# Fitting a minibinder to a carrier domain

How can a protein cover an exposed hydrophobic patch while also satisfying the polar groups around it? This site, on a carrier domain-containing protein from Caulobacteraceae, sets valine, leucine and methionine side chains between a serine and threonine at one edge and two glutamates at the other.

Target sequence: MIAEQRRAACDPRIDGIVQGLLAKRGRPAVTDLDQDLNEAGLTSVDMVNLMLAVEGEFDIEIPAALMKPEHFRTLRAIEALVAKVTAA

Starting minibinder, 89 residues: NSEEEEEEELEEFKEEFEEIVSKIDKIKEKIDPNDPDNEDKVLLIEELEPKLEEEFIELVKDPGPDSIPVARRFLRALEIILRFLESNQ

The predicted pose of the binder on its target:
């Protein structure tokens, strides 16, 4: 049975980081993988913390060429970036 | 001899810090704070970047057992800010 949860294609670690930042801002959880996180209430400050948390959680170093806000704009983008860096 | 390796690594971080902060300062001079397209960049410059500089300086001034990974994280945050500030919106 499919419970009340959305189809969670997103890694729970990424989801947890993002939902934690949203909660600190008093914002509702994001369930749409394509929701713009800035429009959902995350600031540029949160985006920097998000990038750091992702690097720490996955023990990766994101290349400077990929260190851009657009790669962290949605849950889908973050998961794709992590998959790309970890596959390399 | 890990204490000597840590001191050398911190010196390398200080050099990177100076380079990154210099680039950030040059970008700060070019950002129009009244342009609404710069709201996100202004937030970083005013609220986050100065705190990270201060924390990095304090950490390298009085290093402790966990200073290397913490200093690396502050420096990394500053690098991320630099890349964000360099991006066109």

All structures and outcomes here are computed rather than measured, and may be mistaken. Each design modifies the running best, initially the starting sequence. Target residues are always identified as such; all others belong to the binder.

## 1. F84L

Is the F84L design a stronger or weaker binder than the starting one?

Result: Stronger, by prediction, and it becomes the running best. On helix 3, F84 rests against target S44 and P69. Leucine keeps the proline contact and exchanges the serine for target M51, plausibly a better partner for a hydrocarbon side chain.

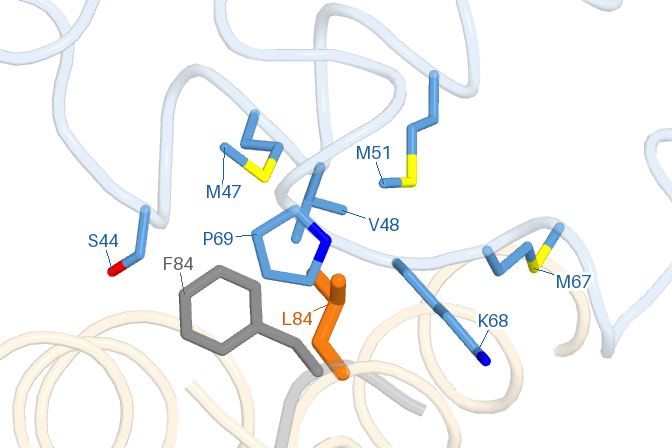
F84L, with the old side chain gray, the new one orange and target residues, including S44, M51 and P69, blue. Throughout, dashed lines are the polar contacts of just the one model drawn; the description keeps to bonds found in a majority of the models.

## 2. A77V+R83M

Would you expect A77V+R83M to destabilise the complex?

Result: Yes, the predicted loss is large. On helix 3, valine presses against target L52, which alanine only grazes, while R76 loses its contact there. Methionine retains arginine's partners, target A64 and M67. Crowding by valine is a possible cause, though neither substitution is tested alone.

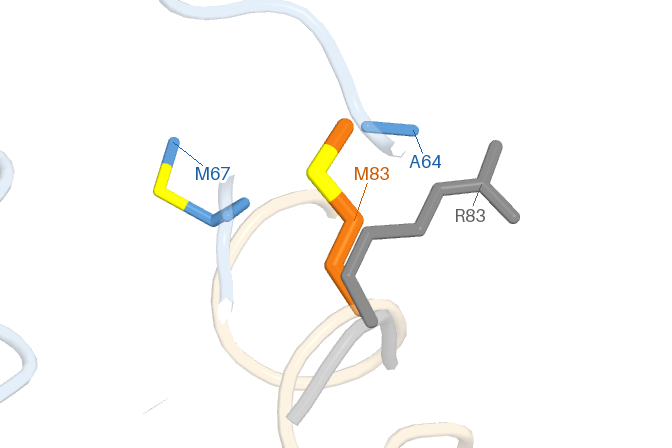
R83M beside target A64 and M67.

## 3. L44K+A77G+L84A

Before we order L44K+A77G+L84A, does it hurt binding?

Result: Yes, predicted binding suffers badly, and no reliable bound arrangement emerges. Previously, L44 on helix 2 covers target S44 and V45, A77 grazes target V48 and L52, and L84 meets target M51 and P69. Losing both leucines may remove too much hydrophobic surface.

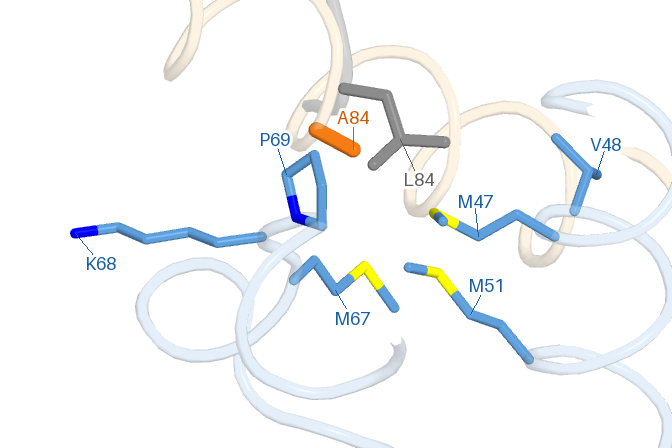
L84A laid onto the earlier design's pose, near target M51, M67 and P69.

## 4. D40T

How does D40T compare with the running best in affinity?

Result: It is predicted to fall far short. D40, on helix 2, lies against target S44 and makes a backbone hydrogen bond with it; threonine hardly reaches that serine. L43 and L44 also lose target V45, R76 loses its hydrogen bond to target I62, and E79 approaches the like-charged target E61. The whole binder may sit differently.

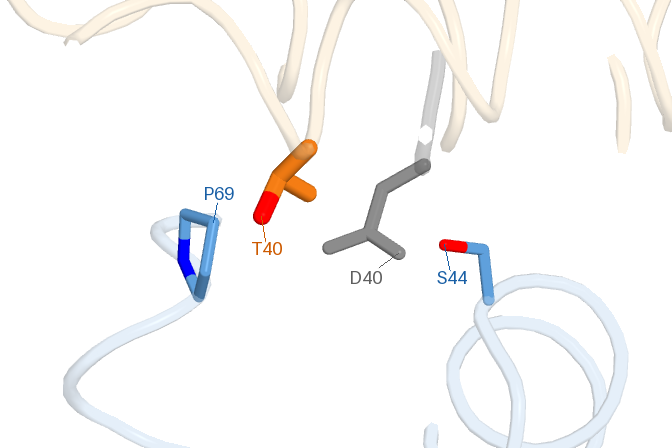
D40T with target S44 and P69.

## 5. A77G+I81V

Can we say that A77G+I81V outperforms the running best?

Result: Yes, in predicted binding, and both substitutions carry forward. On helix 3, glycine grazes target V48 and L52 just as alanine does, while V81 settles against target V48, which isoleucine only brushes. Less bulk may let the helix seat better, but neither substitution can claim the credit alone.

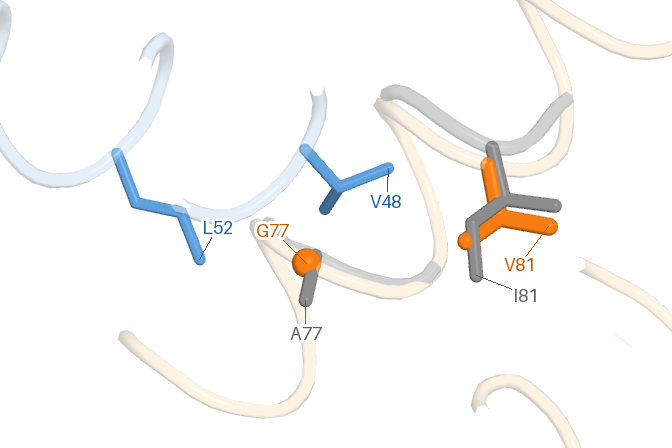
A77G+I81V opposite target V48 and L52.

## 6. L43E

Does L43E make a stronger or weaker binder?

Result: Weaker, the prediction says. L43, on helix 2, covers target T43 and V45. Glutamate keeps the valine contact, drops the threonine and hydrogen-bonds to the backbone and side chain of target S44. Those bonds may not repay the cost of stripping water from a carboxylate.

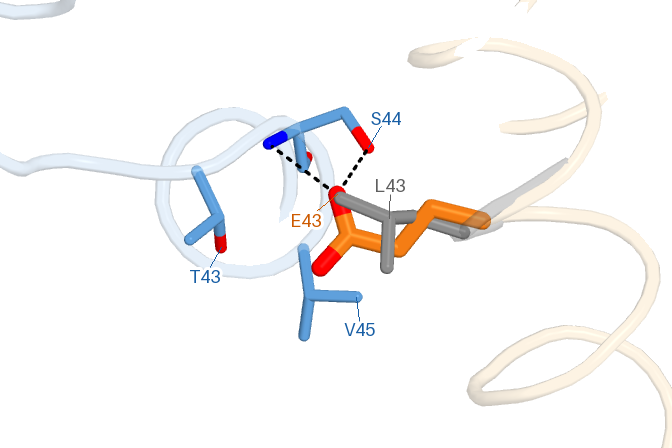
L43E beside target T43, S44 and V45.

## 7. D40Q+L44H

Should we expect D40Q+L44H to destabilise the complex?

Result: Yes, it is predicted to be far less stable, with no dependable placement of the binder. Both original helix 2 residues meet target S44, and L44 also covers target V45. A longer amide and a polar ring may fit this edge poorly.

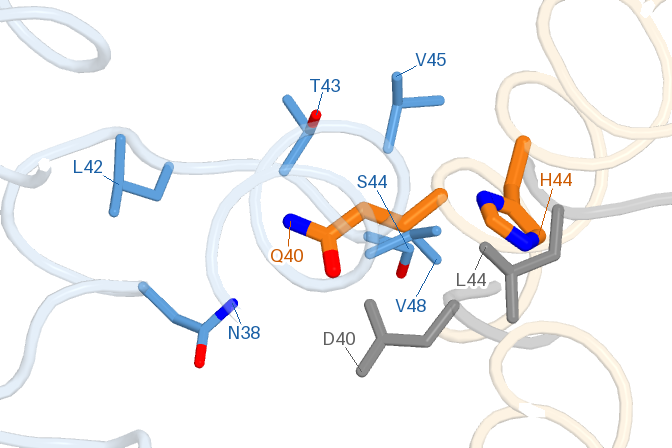
D40Q+L44H near target T43, S44, V45 and V48.

## 8. R73M+Q89S

Suppose R73M+Q89S is up for ordering: does it harm binding?

Result: Yes, computed binding suffers. R73, on helix 3, leans on target L52, whereas methionine makes only glancing contact. At the binder's tail, serine loses glutamine's faint touch on target P69. Either loss of reach could contribute.

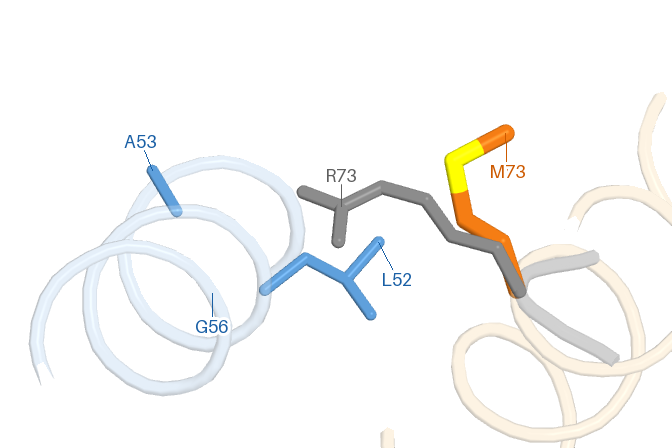
R73M with target L52, A53 and G56.

## 9. R73W+I80L+L84E

Where does R73W+I80L+L84E stand against the running best?

Result: Far below it in predicted affinity, and its binding position is uncertain. Along helix 3, the original R73 meets target L52, I80 nestles among target V48, M51, L52 and M67, and L84 touches target M47 and P69. A charge at the hydrophobic position 84 is one suspect, but the two changes of shape may also matter.

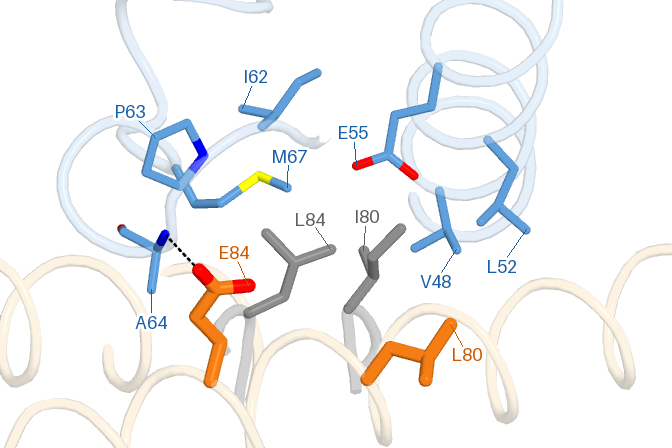
I80L+L84E with target residues including V48, L52 and M67.

## 10. D40A+R76N+Q89E

Is it true that D40A+R76N+Q89E binds better than the running best?

Result: No, it is predicted to underperform severely, yielding no trustworthy complex. R76, on helix 3, forms salt bridges with target E55 and E61 and a hydrogen bond to the backbone of target I62. Short, neutral asparagine is unlikely to replace that network. However, D40's hold on target S44 and Q89's light contact with target P69 are also at stake.

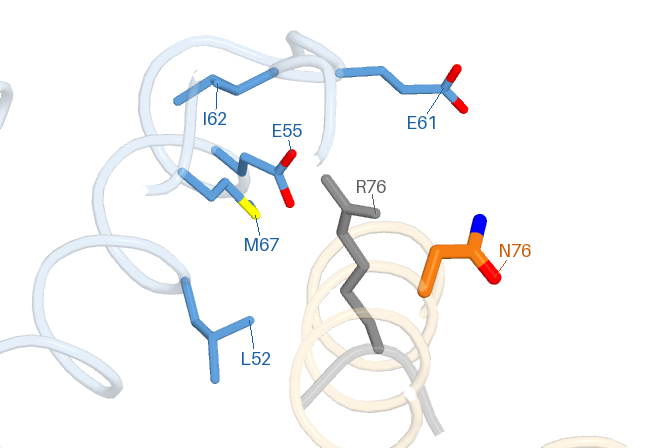
R76N near target E55, E61 and I62.

## 11. I80W+R83Y

Is I80W+R83Y stronger or weaker than the running best?

Result: Weaker, as modelled. Tryptophan gives up target L52 but reaches target E55, I62 and F72, hydrogen-bonding to the glutamate. Tyrosine keeps target A64 and M67. Meanwhile, R76 loses target L52, its salt bridge to target E61 passes to R72, and D40 bonds differently to target S44. The larger rings may gain contacts by disturbing their neighbours.

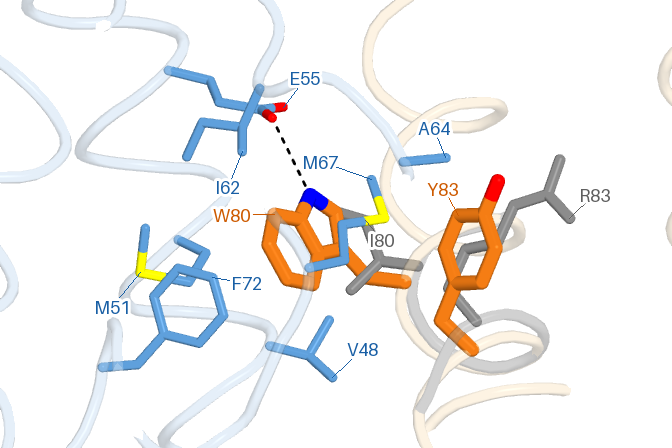
I80W+R83Y among target M51, E55, I62, A64, M67 and F72.

## 12. I20S+V81I

Would I20S+V81I make the complex less stable?

Result: Yes, much less, by prediction. Position 20, on helix 1, has no lasting target contact before or after, and either residue at 81 meets target V48. Contacts shift elsewhere: E47 gains target V45, for example, while L48 loses target V48. Serine may weaken the binder's own hydrophobic packing, though this pair cannot establish that.

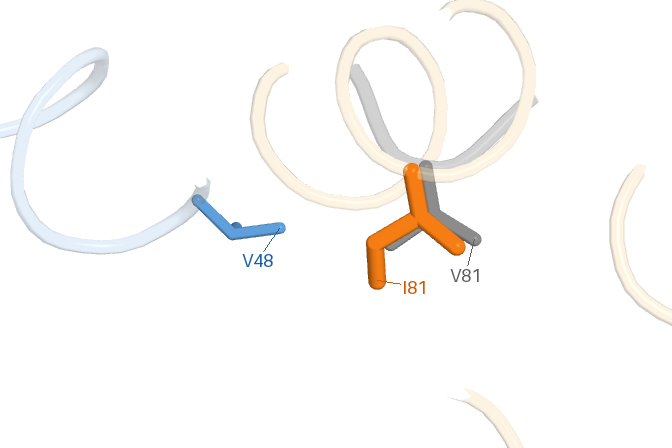
V81I beside target V48.

## 13. I80T+S87D+Q89M

Before I80T+S87D+Q89M goes on the order sheet, does it cost us binding?

Result: Yes, the expected cost is heavy, and the binder cannot be placed with confidence. Threonine puts a smaller, polar group where I80 meets the target's hydrophobic centre, a plausible penalty. The other substitutions alter tail residues that skim target P69, and their share is unknown.

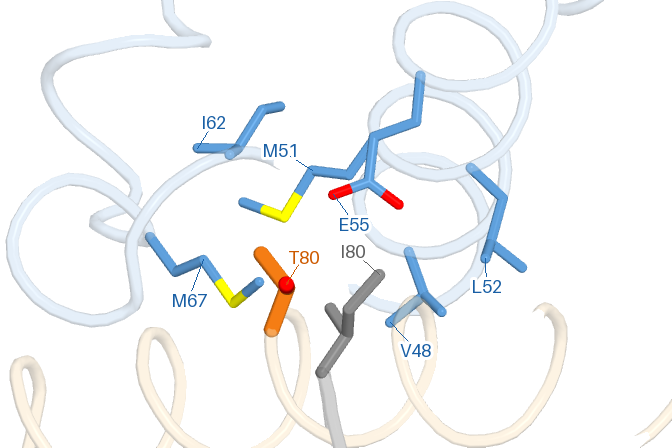
I80T laid onto the earlier design's pose, near target V48, M51, L52 and M67.

## 14. V60T

How does the affinity of V60T compare with that of the running best?

Result: Its computed affinity falls far short. Neither residue at this helix 2 position steadily touches the target, so direct contacts offer no explanation. Yet D40 loses target S44 and L43 loses target T43. Replacing a methyl with a hydroxyl may disturb how the helix is supported.

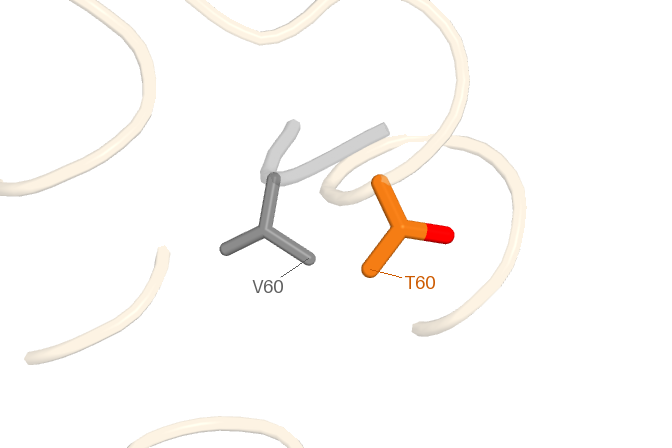
V60T, with no target residue close enough to be drawn.

## 15. L43K+Q89R

Is it fair to say that L43K+Q89R beats the running best?

Result: No, it is predicted to bind far more weakly. Lysine gives up leucine's contacts with target T43 and V45, and the terminal arginine loses glutamine's brush with target P69. Neither finds a steady partner, perhaps because these charges prefer water.

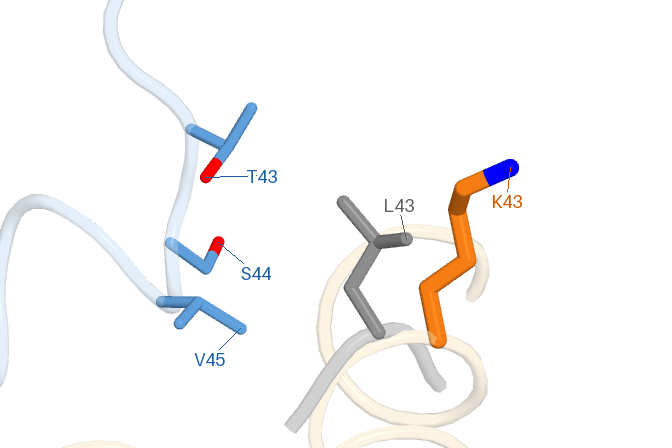
L43K with target T43, S44 and V45.

## 16. D66A+V81I+S87L

Does D66A+V81I+S87L bind more strongly or more weakly?

Result: More strongly, by prediction, and all three substitutions carry forward. In the tail loop, L87 rests on target P69, which serine only skims, while L84 relinquishes that contact. Position 81 still meets target V48, and loop position 66 remains without a steady partner. Covering the proline ring may help, although the effects are not separated. V81I also appears in design 12, which strengthens the suspicion against I20S.

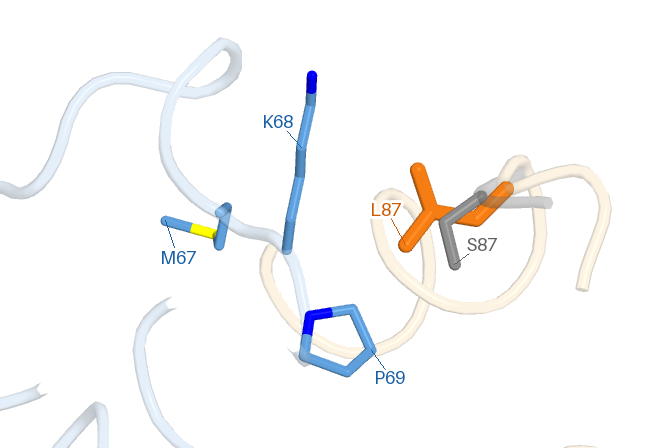
S87L beside target M67, K68 and P69.

## 17. R73Y+R83L

Would you expect R73Y+R83L to destabilise the complex?

Result: No, it is predicted to stabilise it, and both substitutions are kept. On helix 3, tyrosine lies against target L52, which R73 by now hardly touches. Leucine preserves the contacts with target A64 and M67, and L84 regains target P69. Uncharged side chains may cover these nonpolar spots at less cost than arginines.

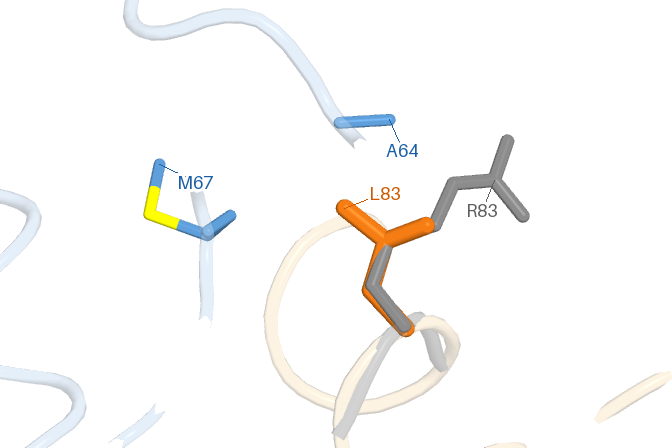
R83L beside target A64 and M67.

## What this target wants

The best design overall is design 17, predicted to bind far better than the start. It carries D66A+R73Y+A77G+R83L+F84L+S87L, with position 81 back to isoleucine.

Final sequence: NSEEEEEEELEEFKEEFEEIVSKIDKIKEKIDPNDPDNEDKVLLIEELEPKLEEEFIELVKDPGPASIPVARYFLRGLEIILLLLELNQ

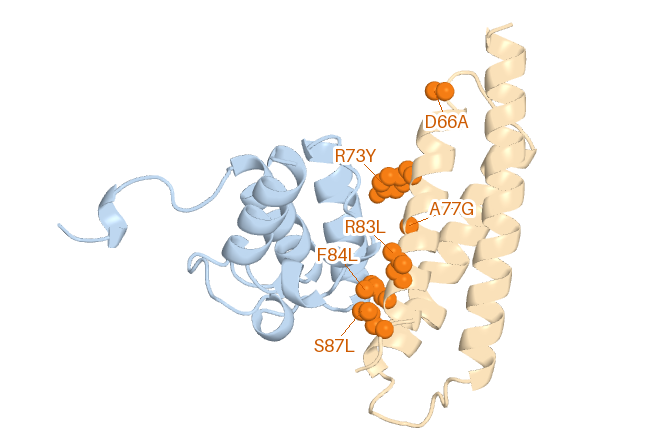
The final complex, with the target pale blue, the binder pale orange and side chains that differ from the start as orange spheres.

The predictions favor a continuous hydrophobic face of well-fitted side chains. At its centre, I80 meets target V48, M51, L52 and M67, flanked by a tiny residue at 77 and valine or isoleucine at 81. On helix 2, L43, L44 and L48 surround target V45. At the margins, Y73 covers target L52, L83 covers target A64 and M67, and L84 and L87 cover target P69. Among the gains, only leucine at 84 is tested alone.

They also favor keeping the polar anchors at both edges: aspartate at 40 against target S44, and arginine at 76 reaching target E55, E61 and the backbone of target I62.

The predictions argue against charge at 43 and, less certainly because the substitutions come in groups, against polar residues at 44, alanine or glutamate at 84, extra bulk at 77 and replacing I80. Added hydrogen bonds or larger rings do not guarantee a predicted gain. Away from the interface, the favored designs keep V60 and I20 hydrophobic, probably to hold the binding helices in place.